# A nanobody at the surface of a NUDIX hydrolase

The target is a NUDIX hydrolase from bacteria of the candidate phyla: MTSPYTVGAFGIVLNEKKQVLLVLRNDIPFRNLPGGQLEDKESPRDAVIREVKEETGLQVKIDRLVGVYAKNDKNDVVFLFTCSVISGELTLNAEAKDFCWSDFDTLPSNLKQTHRVRLQDFFYASNDQLIMRVQDSSLTK

The starting nanobody, numbered sequentially rather than by an antibody scheme: QVQLVESGGGLVQAEGSLRLSCLVSGDYSNLDVLGWYRQAPGKQREFVARILSDDDIKYADSVRGRFTISKDNSKKTLYLQMGSLQPEDTAVYYCRLLSFRVYWGQGTQVTVSS

A model of the two together, with the target as the first chain:
Amino acid sequence: MTSPYTVGAFGIVLNEKKQVLLVLRNDIPFRNLPGGQLEDKESPRDAVIREVKEETGLQVKIDRLVGVYAKNDKNDVVFLFTCSVISGELTLNAEAKDFCWSDFDTLPSNLKQTHRVRLQDFFYASNDQLIMRVQDSSLTK
Amino acid sequence: QVQLVESGGGLVQAEGSLRLSCLVSGDYSNLDVLGWYRQAPGKQREFVARILSDDDIKYADSVRGRFTISKDNSKKTLYLQMGSLQPEDTAVYYCRLLSFRVYWGQGTQVTVSS
């Protein structure tokens, strides 16, 4: 009857210059934040750590939860974290054909719109504000 | 915790100058990214200038050549020297610190009369 919710976790991975890591996907012409769906019996923080490692080769730690994002047109909830790099090197793989470290002030034009909004929420949020937002799931927006 | 307090705003005539200051208190690190942003009435907040830990500086195109960002780590103060001010520079100016968290000051009003 009611479709179960899917839960995702995505990372704002920051380097020492506080630039954010963006991934160019192989299957769509957009960059996005590293992340994905939780696996069985996995926490959101463990999911983002696993997904960043799988997609980028980087080992990261969670610095804080930025916000929780729902969709108005899907049974989907996304947790967004800031992360800092512990170790590893960016490694191309089946999911990612390119990476870039982007300044928050000049985010690339091919950044997926839902992730652009999430980065802007982080960047413009009031001090210590936890973000709670509902988004549309459109790839073009 | 970090707190940011801007000062130095005010009313100035076109072609005039102002110097904004932002005092940073708390757990400030030289690795953090400091910057200035502004918001005019009815508009979205926009980037003005920022300075990285390695002193790499970036300006918005609209202020390049007229504004100078600098910092004094011993005084934990970020500065914005604004010259050749125009009415379109009228805005609330905000100091921002980017670490693994984001901190904003309360803003200081700059009004440029024609």

Every structure and outcome below is a computed prediction, not a laboratory measurement.

## CDR3 and CDR2

Does the Tyr103Asn candidate at least equal the starting nanobody, our first reference?

Prediction: No, it falls far short. Tyr103, in CDR3, rests against target Asn127. With the smaller asparagine, the nanobody cannot be placed reliably, so there are no new contacts to explain the loss.

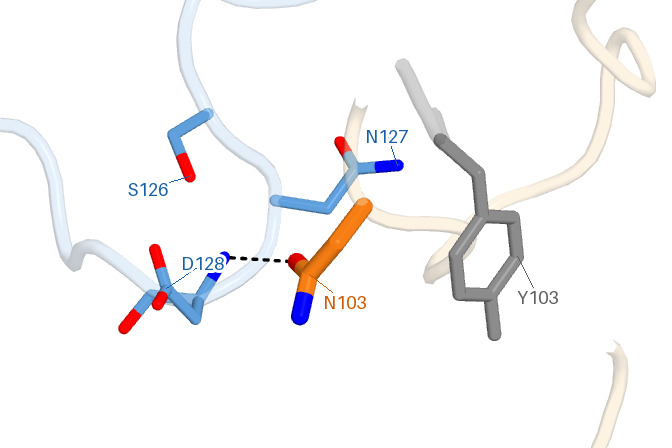
Tyr103Asn beside target Ser126, Asn127 and Asp128, with the old side chain gray, the new one orange and target residues blue. Dashes in these pictures mark polar contacts in a single prediction; some don't hold up in repeat predictions, and the text doesn't count them.

Does Ile57Thr damage binding?

Prediction: It doesn't; modelled binding is about level. Neither side chain makes a lasting target contact from this CDR2 position, which probably explains the tolerance. Binder Leu31 gains contact with target Glu16, but the reference stays.

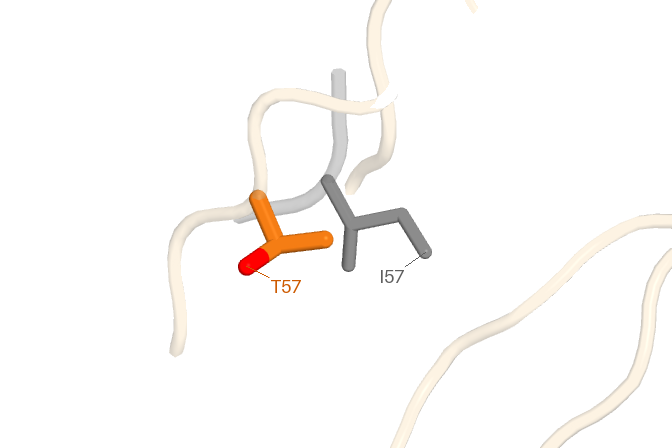
Ile57Thr, with no target residue near enough to draw.

Is Leu52Tyr + Arg101Tyr a help, a hindrance or neither?

Prediction: A large help, and this candidate becomes the reference. In CDR2, Leu52 only grazes target Lys17, whereas tyrosine lies against Lys17 and Asp103 and hydrogen-bonds to the latter. Nearby, binder Arg50, Ser53 and Asp56 gain contacts with target Asp103, Glu16 and Lys17, respectively.

In CDR3, Tyr101 gives up arginine's salt bridge to target Asp128 but still touches target Arg64, now without crowding two positive charges together. Either substitution, or both, could account for the gain.

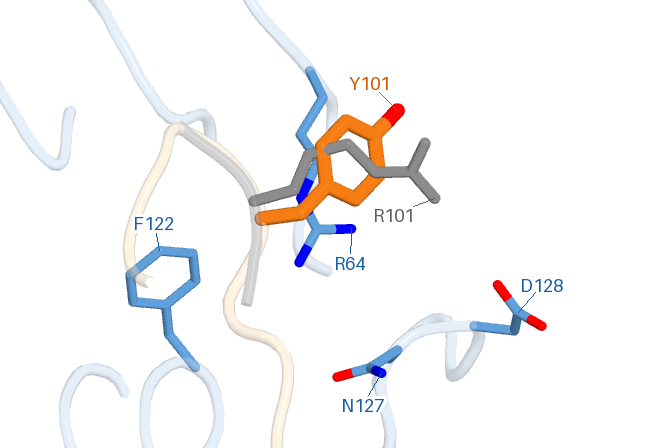
Arg101Tyr with target Arg64, Phe122, Asn127 and Asp128.

Does Asp55Gly represent an improvement?

Prediction: No; expected binding is neither better nor worse, and Asp55 stays. Neither residue steadily engages the target from this spot in CDR2. A new salt bridge from binder Lys58 to target Asp103 brings no evident benefit.

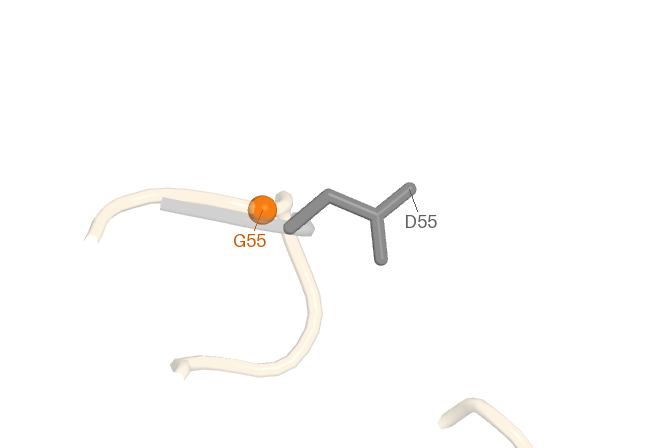
Asp55Gly, with no target residue within drawing range.

## CDR3 and its neighbouring loops

After Leu31Ile + Val102Lys, does binding go down?

Prediction: Yes, computed binding drops sharply. In CDR1, Ile31 loses leucine's backbone hydrogen bond to target Lys18. Lys102 keeps valine's contacts with target Phe122 and Phe123 and adds hydrogen bonds, but brings a positive charge near target Arg64. Binder Leu98 also parts from target Phe104 and Phe122. Repulsion and lost packing are plausible causes, though the substitutions cannot be judged separately.

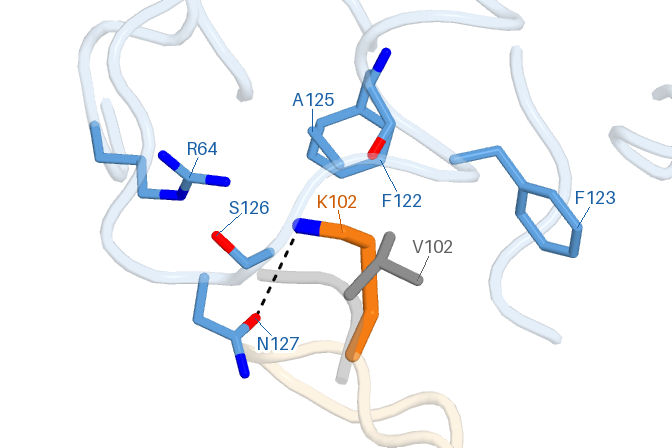
Val102Lys with target Arg64, Phe122, Phe123 and Asn127.

Can Phe100Ser out-bind the reference?

Prediction: Yes, it is expected to, and Ser100 is carried forward. The phenylalanine in CDR3 touches target Leu14, Lys18, Asp63 and Ser84. Serine keeps only Asp63 of these, but its backbone hydrogen-bonds to target Arg64. A small residue may let the loop settle into that bond, outweighing the lost packing and the loss of binder Leu31's bond to target Lys18.

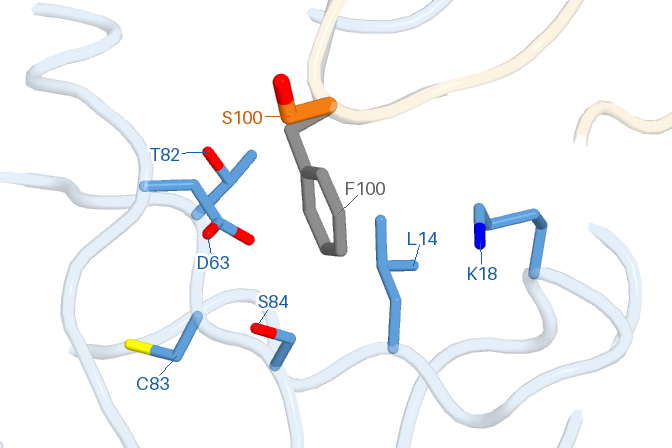
Phe100Ser with target Leu14, Lys18, Asp63 and Ser84.

Does Tyr52Leu + Asp55Gly clear the bar set by this new reference?

Prediction: No, it misses by a wide margin. Leucine still meets target Lys17, but loses tyrosine's packing and hydrogen bond with target Asp103. Binder Arg50 stops packing against that aspartate too. Since Asp55Gly alone is neutral in the earlier reference, losing the tyrosine is the likelier cause.

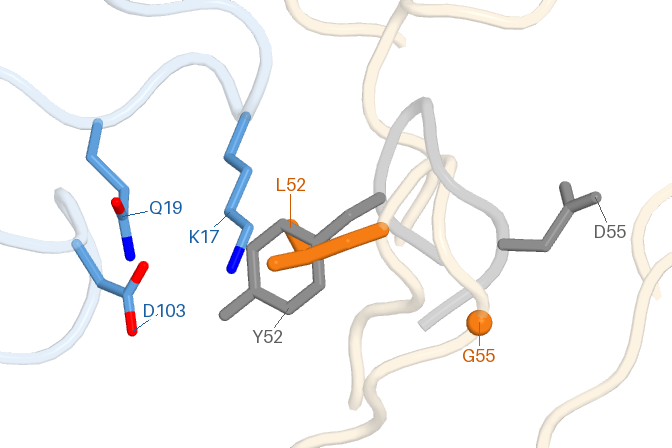
Tyr52Leu + Asp55Gly with target Lys17, Gln19 and Asp103.

Does Asp54Glu + Ser100Asn harm binding?

Prediction: It does; modelled binding suffers badly. Glutamate keeps Asp54's charge yet loses its salt bridge to target Lys17, suggesting that length matters here. Asn100 still touches target Asp63 but lacks the backbone bond to Arg64. Either loss could contribute.

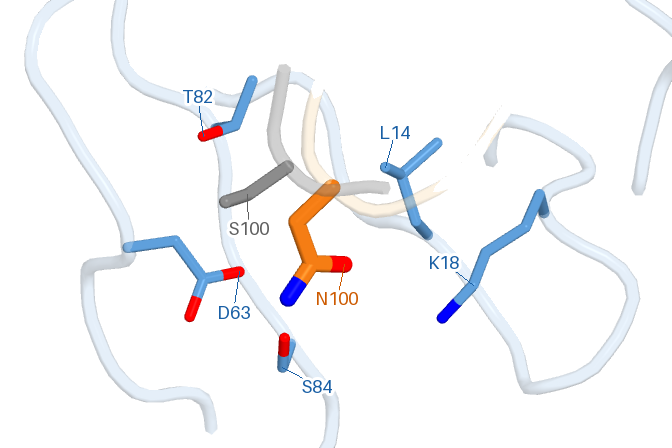
Ser100Asn with target Leu14, Lys18, Asp63, Thr82 and Ser84.

What is the verdict on Leu31Tyr + Ser100Asp: help, hindrance or neither?

Prediction: A major hindrance. The nanobody adopts a different pose, in which Tyr31 lacks even leucine's faint contacts with target Glu16 and Lys18. Position 100 leaves target Asp63 and Arg64 to form salt bridges with Lys71 and Lys74, close to Asp76. An acid may be unwelcome beside target Asp63, though Tyr31 could also drive the move.

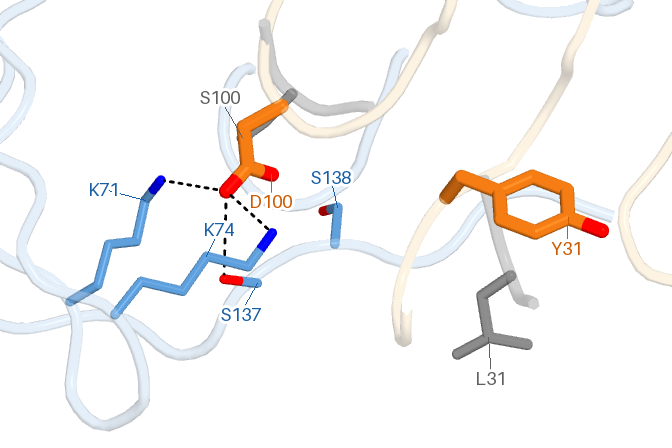
Leu31Tyr + Ser100Asp near target Lys71 and Lys74, with the old binder laid onto the new pose.

## CDR1, the CDR2 face and the flanks of CDR3

Is Leu31Ser an improvement?

Prediction: No, a regression. Both residues merely brush target Glu16 and Lys18, so the local contacts explain little. The cost may be indirect: binder Tyr37 and Arg50 lose contacts at target Asp103 and Asp105, although binder Tyr52 and Lys58 gain others.

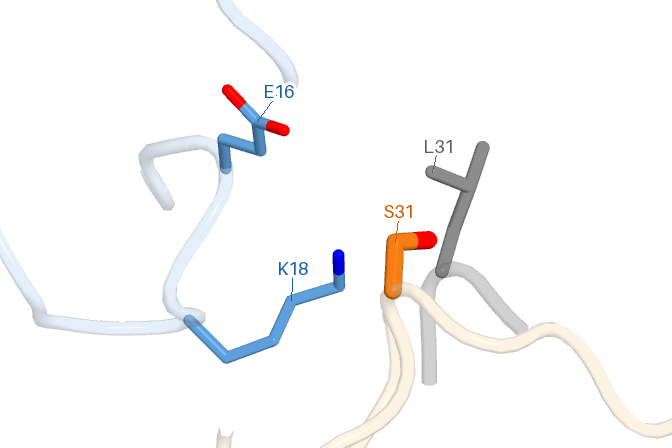
Leu31Ser with target Glu16 and Lys18.

Does binding fall with Arg50Pro?

Prediction: Yes, it is predicted to fall steeply. Arg50 forms salt bridges with target Asp103 and Asp105, while proline scarcely reaches Asp105. Binder Tyr52 also loses its hydrogen bond to target Asp103 and its contact with Lys17. Proline restricts the backbone and has no amide hydrogen, so it may distort this part of CDR2.

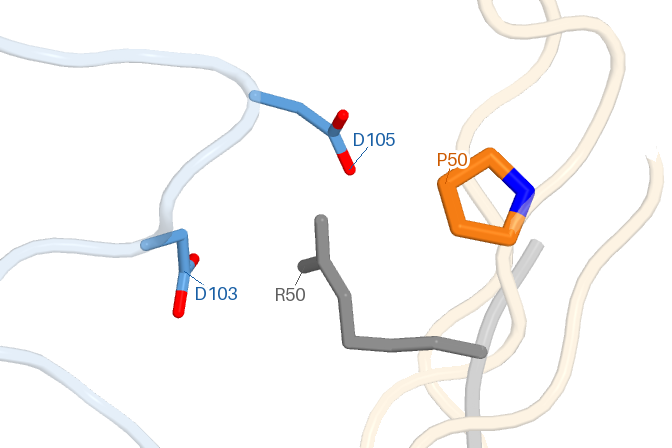
Arg50Pro with target Asp103 and Asp105.

Can Arg50Met outperform the reference?

Prediction: No, it roughly ties, and Arg50 stays. Methionine forms no salt bridges but still rests against target Asp103, while binder Lys58 pairs with both target aspartates. The charge at position 50 thus seems replaceable, which suggests that proline's problem is one of shape.

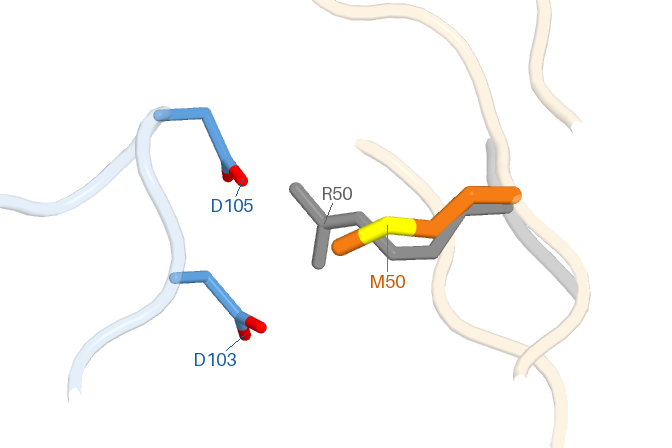
Arg50Met with target Asp103 and Asp105.

Is Ser99Tyr + Val102His at least as good as the reference?

Prediction: No, it falls far below it. Tyr99 leans on target Lys18, which serine only skims. His102 hydrogen-bonds to the backbone of target Phe122 but gives up valine's contact with Phe123. Binder Leu98 and Trp104 also lose packing against target Phe122 and Phe123, respectively. The pair appears to loosen the fit over these aromatic rings.

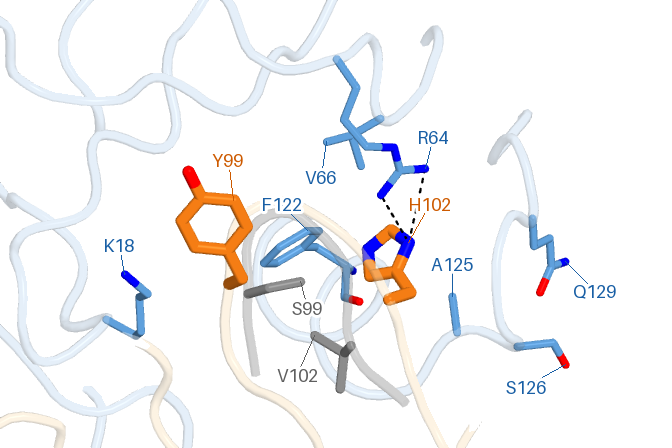
Ser99Tyr + Val102His with target Lys18, Arg64 and Phe122.

Does Tyr52Trp weaken binding?

Prediction: It does; expected binding suffers greatly. Tryptophan lies against target Glu16 and Lys17 but loses both the packing and the hydrogen bond at target Asp103. An aromatic ring is apparently not enough, and tyrosine's size and hydroxyl seem to suit this site.

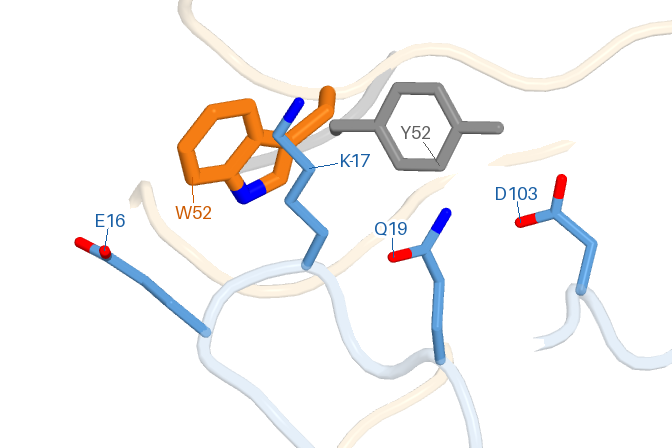
Tyr52Trp with target Glu16, Lys17, Gln19 and Asp103.

Does Leu31Gly + Tyr52Arg help, hinder or do neither?

Prediction: It hinders. Gly31, like leucine, hardly meets the target. Arg52 replaces tyrosine's hydrogen bond to target Asp103 with a salt bridge and bonds to the backbone of target Lys17, but also sits near that lysine's positive charge. Binder Tyr37 loses hold of target Asp105. Repulsion, a more flexible CDR1 or both may be responsible.

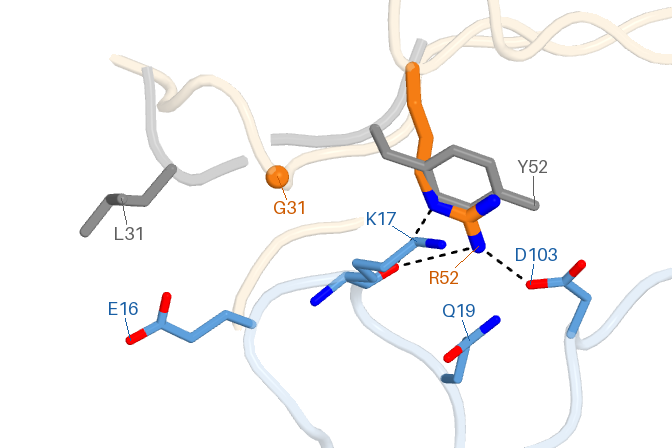
Leu31Gly + Tyr52Arg with target Glu16, Lys17, Gln19 and Asp103.

## The base of CDR3 and the charges of CDR2

Does Arg96Phe improve on the reference?

Prediction: Yes, and it becomes the new reference. Both residues sit against target Phe123, but an uncharged ring is plausibly a better partner for it. Other contacts shift too: binder Lys58 gains salt bridges to target Asp103 and Asp105, while binder Tyr37 leaves Asp105 and binder Val33 leaves target Lys17.

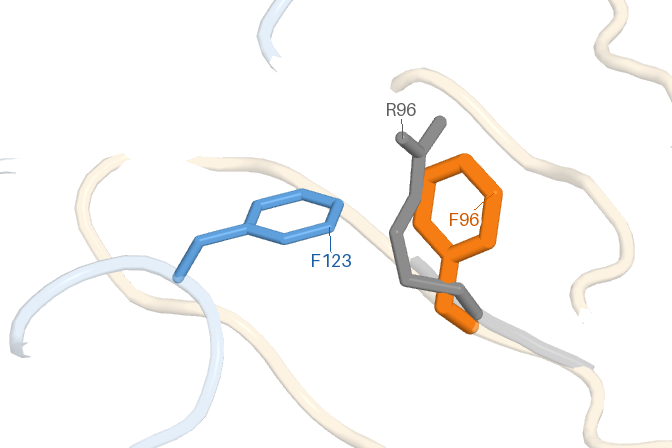
Arg96Phe with target Phe123.

With Phe96Ile + Ser100Asp, does binding decline?

Prediction: Yes, modelled binding declines severely. The substitutions remove the ring facing target Phe123 and put an acid where serine meets target Asp63 and Arg64. Both could hurt, but no dependable pose emerges to show how.

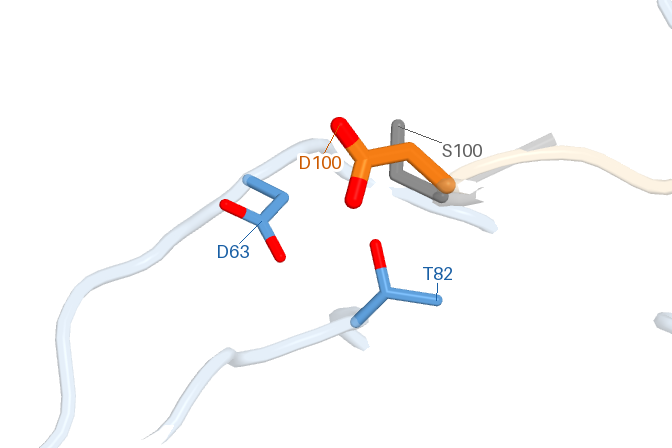
Ser100Asp near target Asp63 and Thr82, with the candidate laid onto the earlier design's pose.

Can Arg50Lys + Asp54Leu out-bind the reference?

Prediction: No, it is expected to fall short. Lysine preserves the salt bridges to target Asp103 and Asp105, though not arginine's packing against Asp103. Leu54 loses aspartate's salt bridge to target Lys17 and finds no replacement. Position 50 tolerates methionine, which casts suspicion on Leu54, but neither substitution is tested alone.

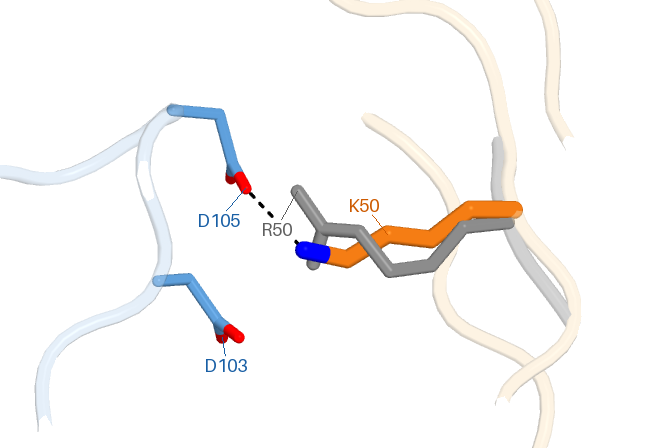
Arg50Lys with target Asp103 and Asp105.

## The whole interface

The best design carries Leu52Tyr + Arg96Phe + Phe100Ser + Arg101Tyr. Its interface is modelled with confidence, and it is predicted to be far better than the starting nanobody.

Its sequence: QVQLVESGGGLVQAEGSLRLSCLVSGDYSNLDVLGWYRQAPGKQREFVARIYSDDDIKYADSVRGRFTISKDNSKKTLYLQMGSLQPEDTAVYYCFLLSSYVYWGQGTQVTVSS

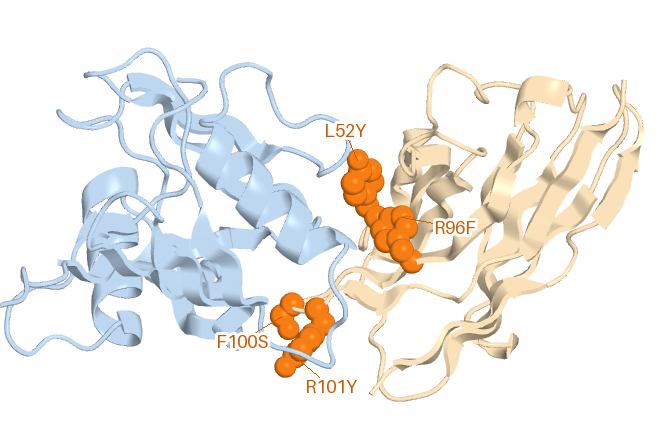
The final complex, with the target pale blue, the binder pale orange and side chains that differ from the start as orange spheres.

Over the target's aromatic stretch of Phe122, Phe123 and Tyr124, the predictions favor a largely nonpolar cover: binder Phe96, Leu98 and Val102, supported by framework Tyr37, Arg45 and Trp104. Beside target Asp63 and Arg64, they favor a small, neutral serine at binder position 100. An uncharged tyrosine at 101 also fits, though its benefit is never isolated.

At target Lys17, Asp103 and Asp105, they favor a polar CDR2. Binder Tyr52 spans the lysine and Asp103, binder Asp54 and Asp56 pair with the lysine, and binder Arg50 and Lys58 meet the two acids. Methionine is tolerated at position 50, as are glycine at 55 and threonine at 57.

The predictions argue against proline at binder position 50, tryptophan or probably leucine at 52, serine at 31 and asparagine at 103. More tentatively, because the evidence comes from paired substitutions, they discourage replacing Asp54, placing an acid at 100, or exchanging Val102 for a larger polar residue.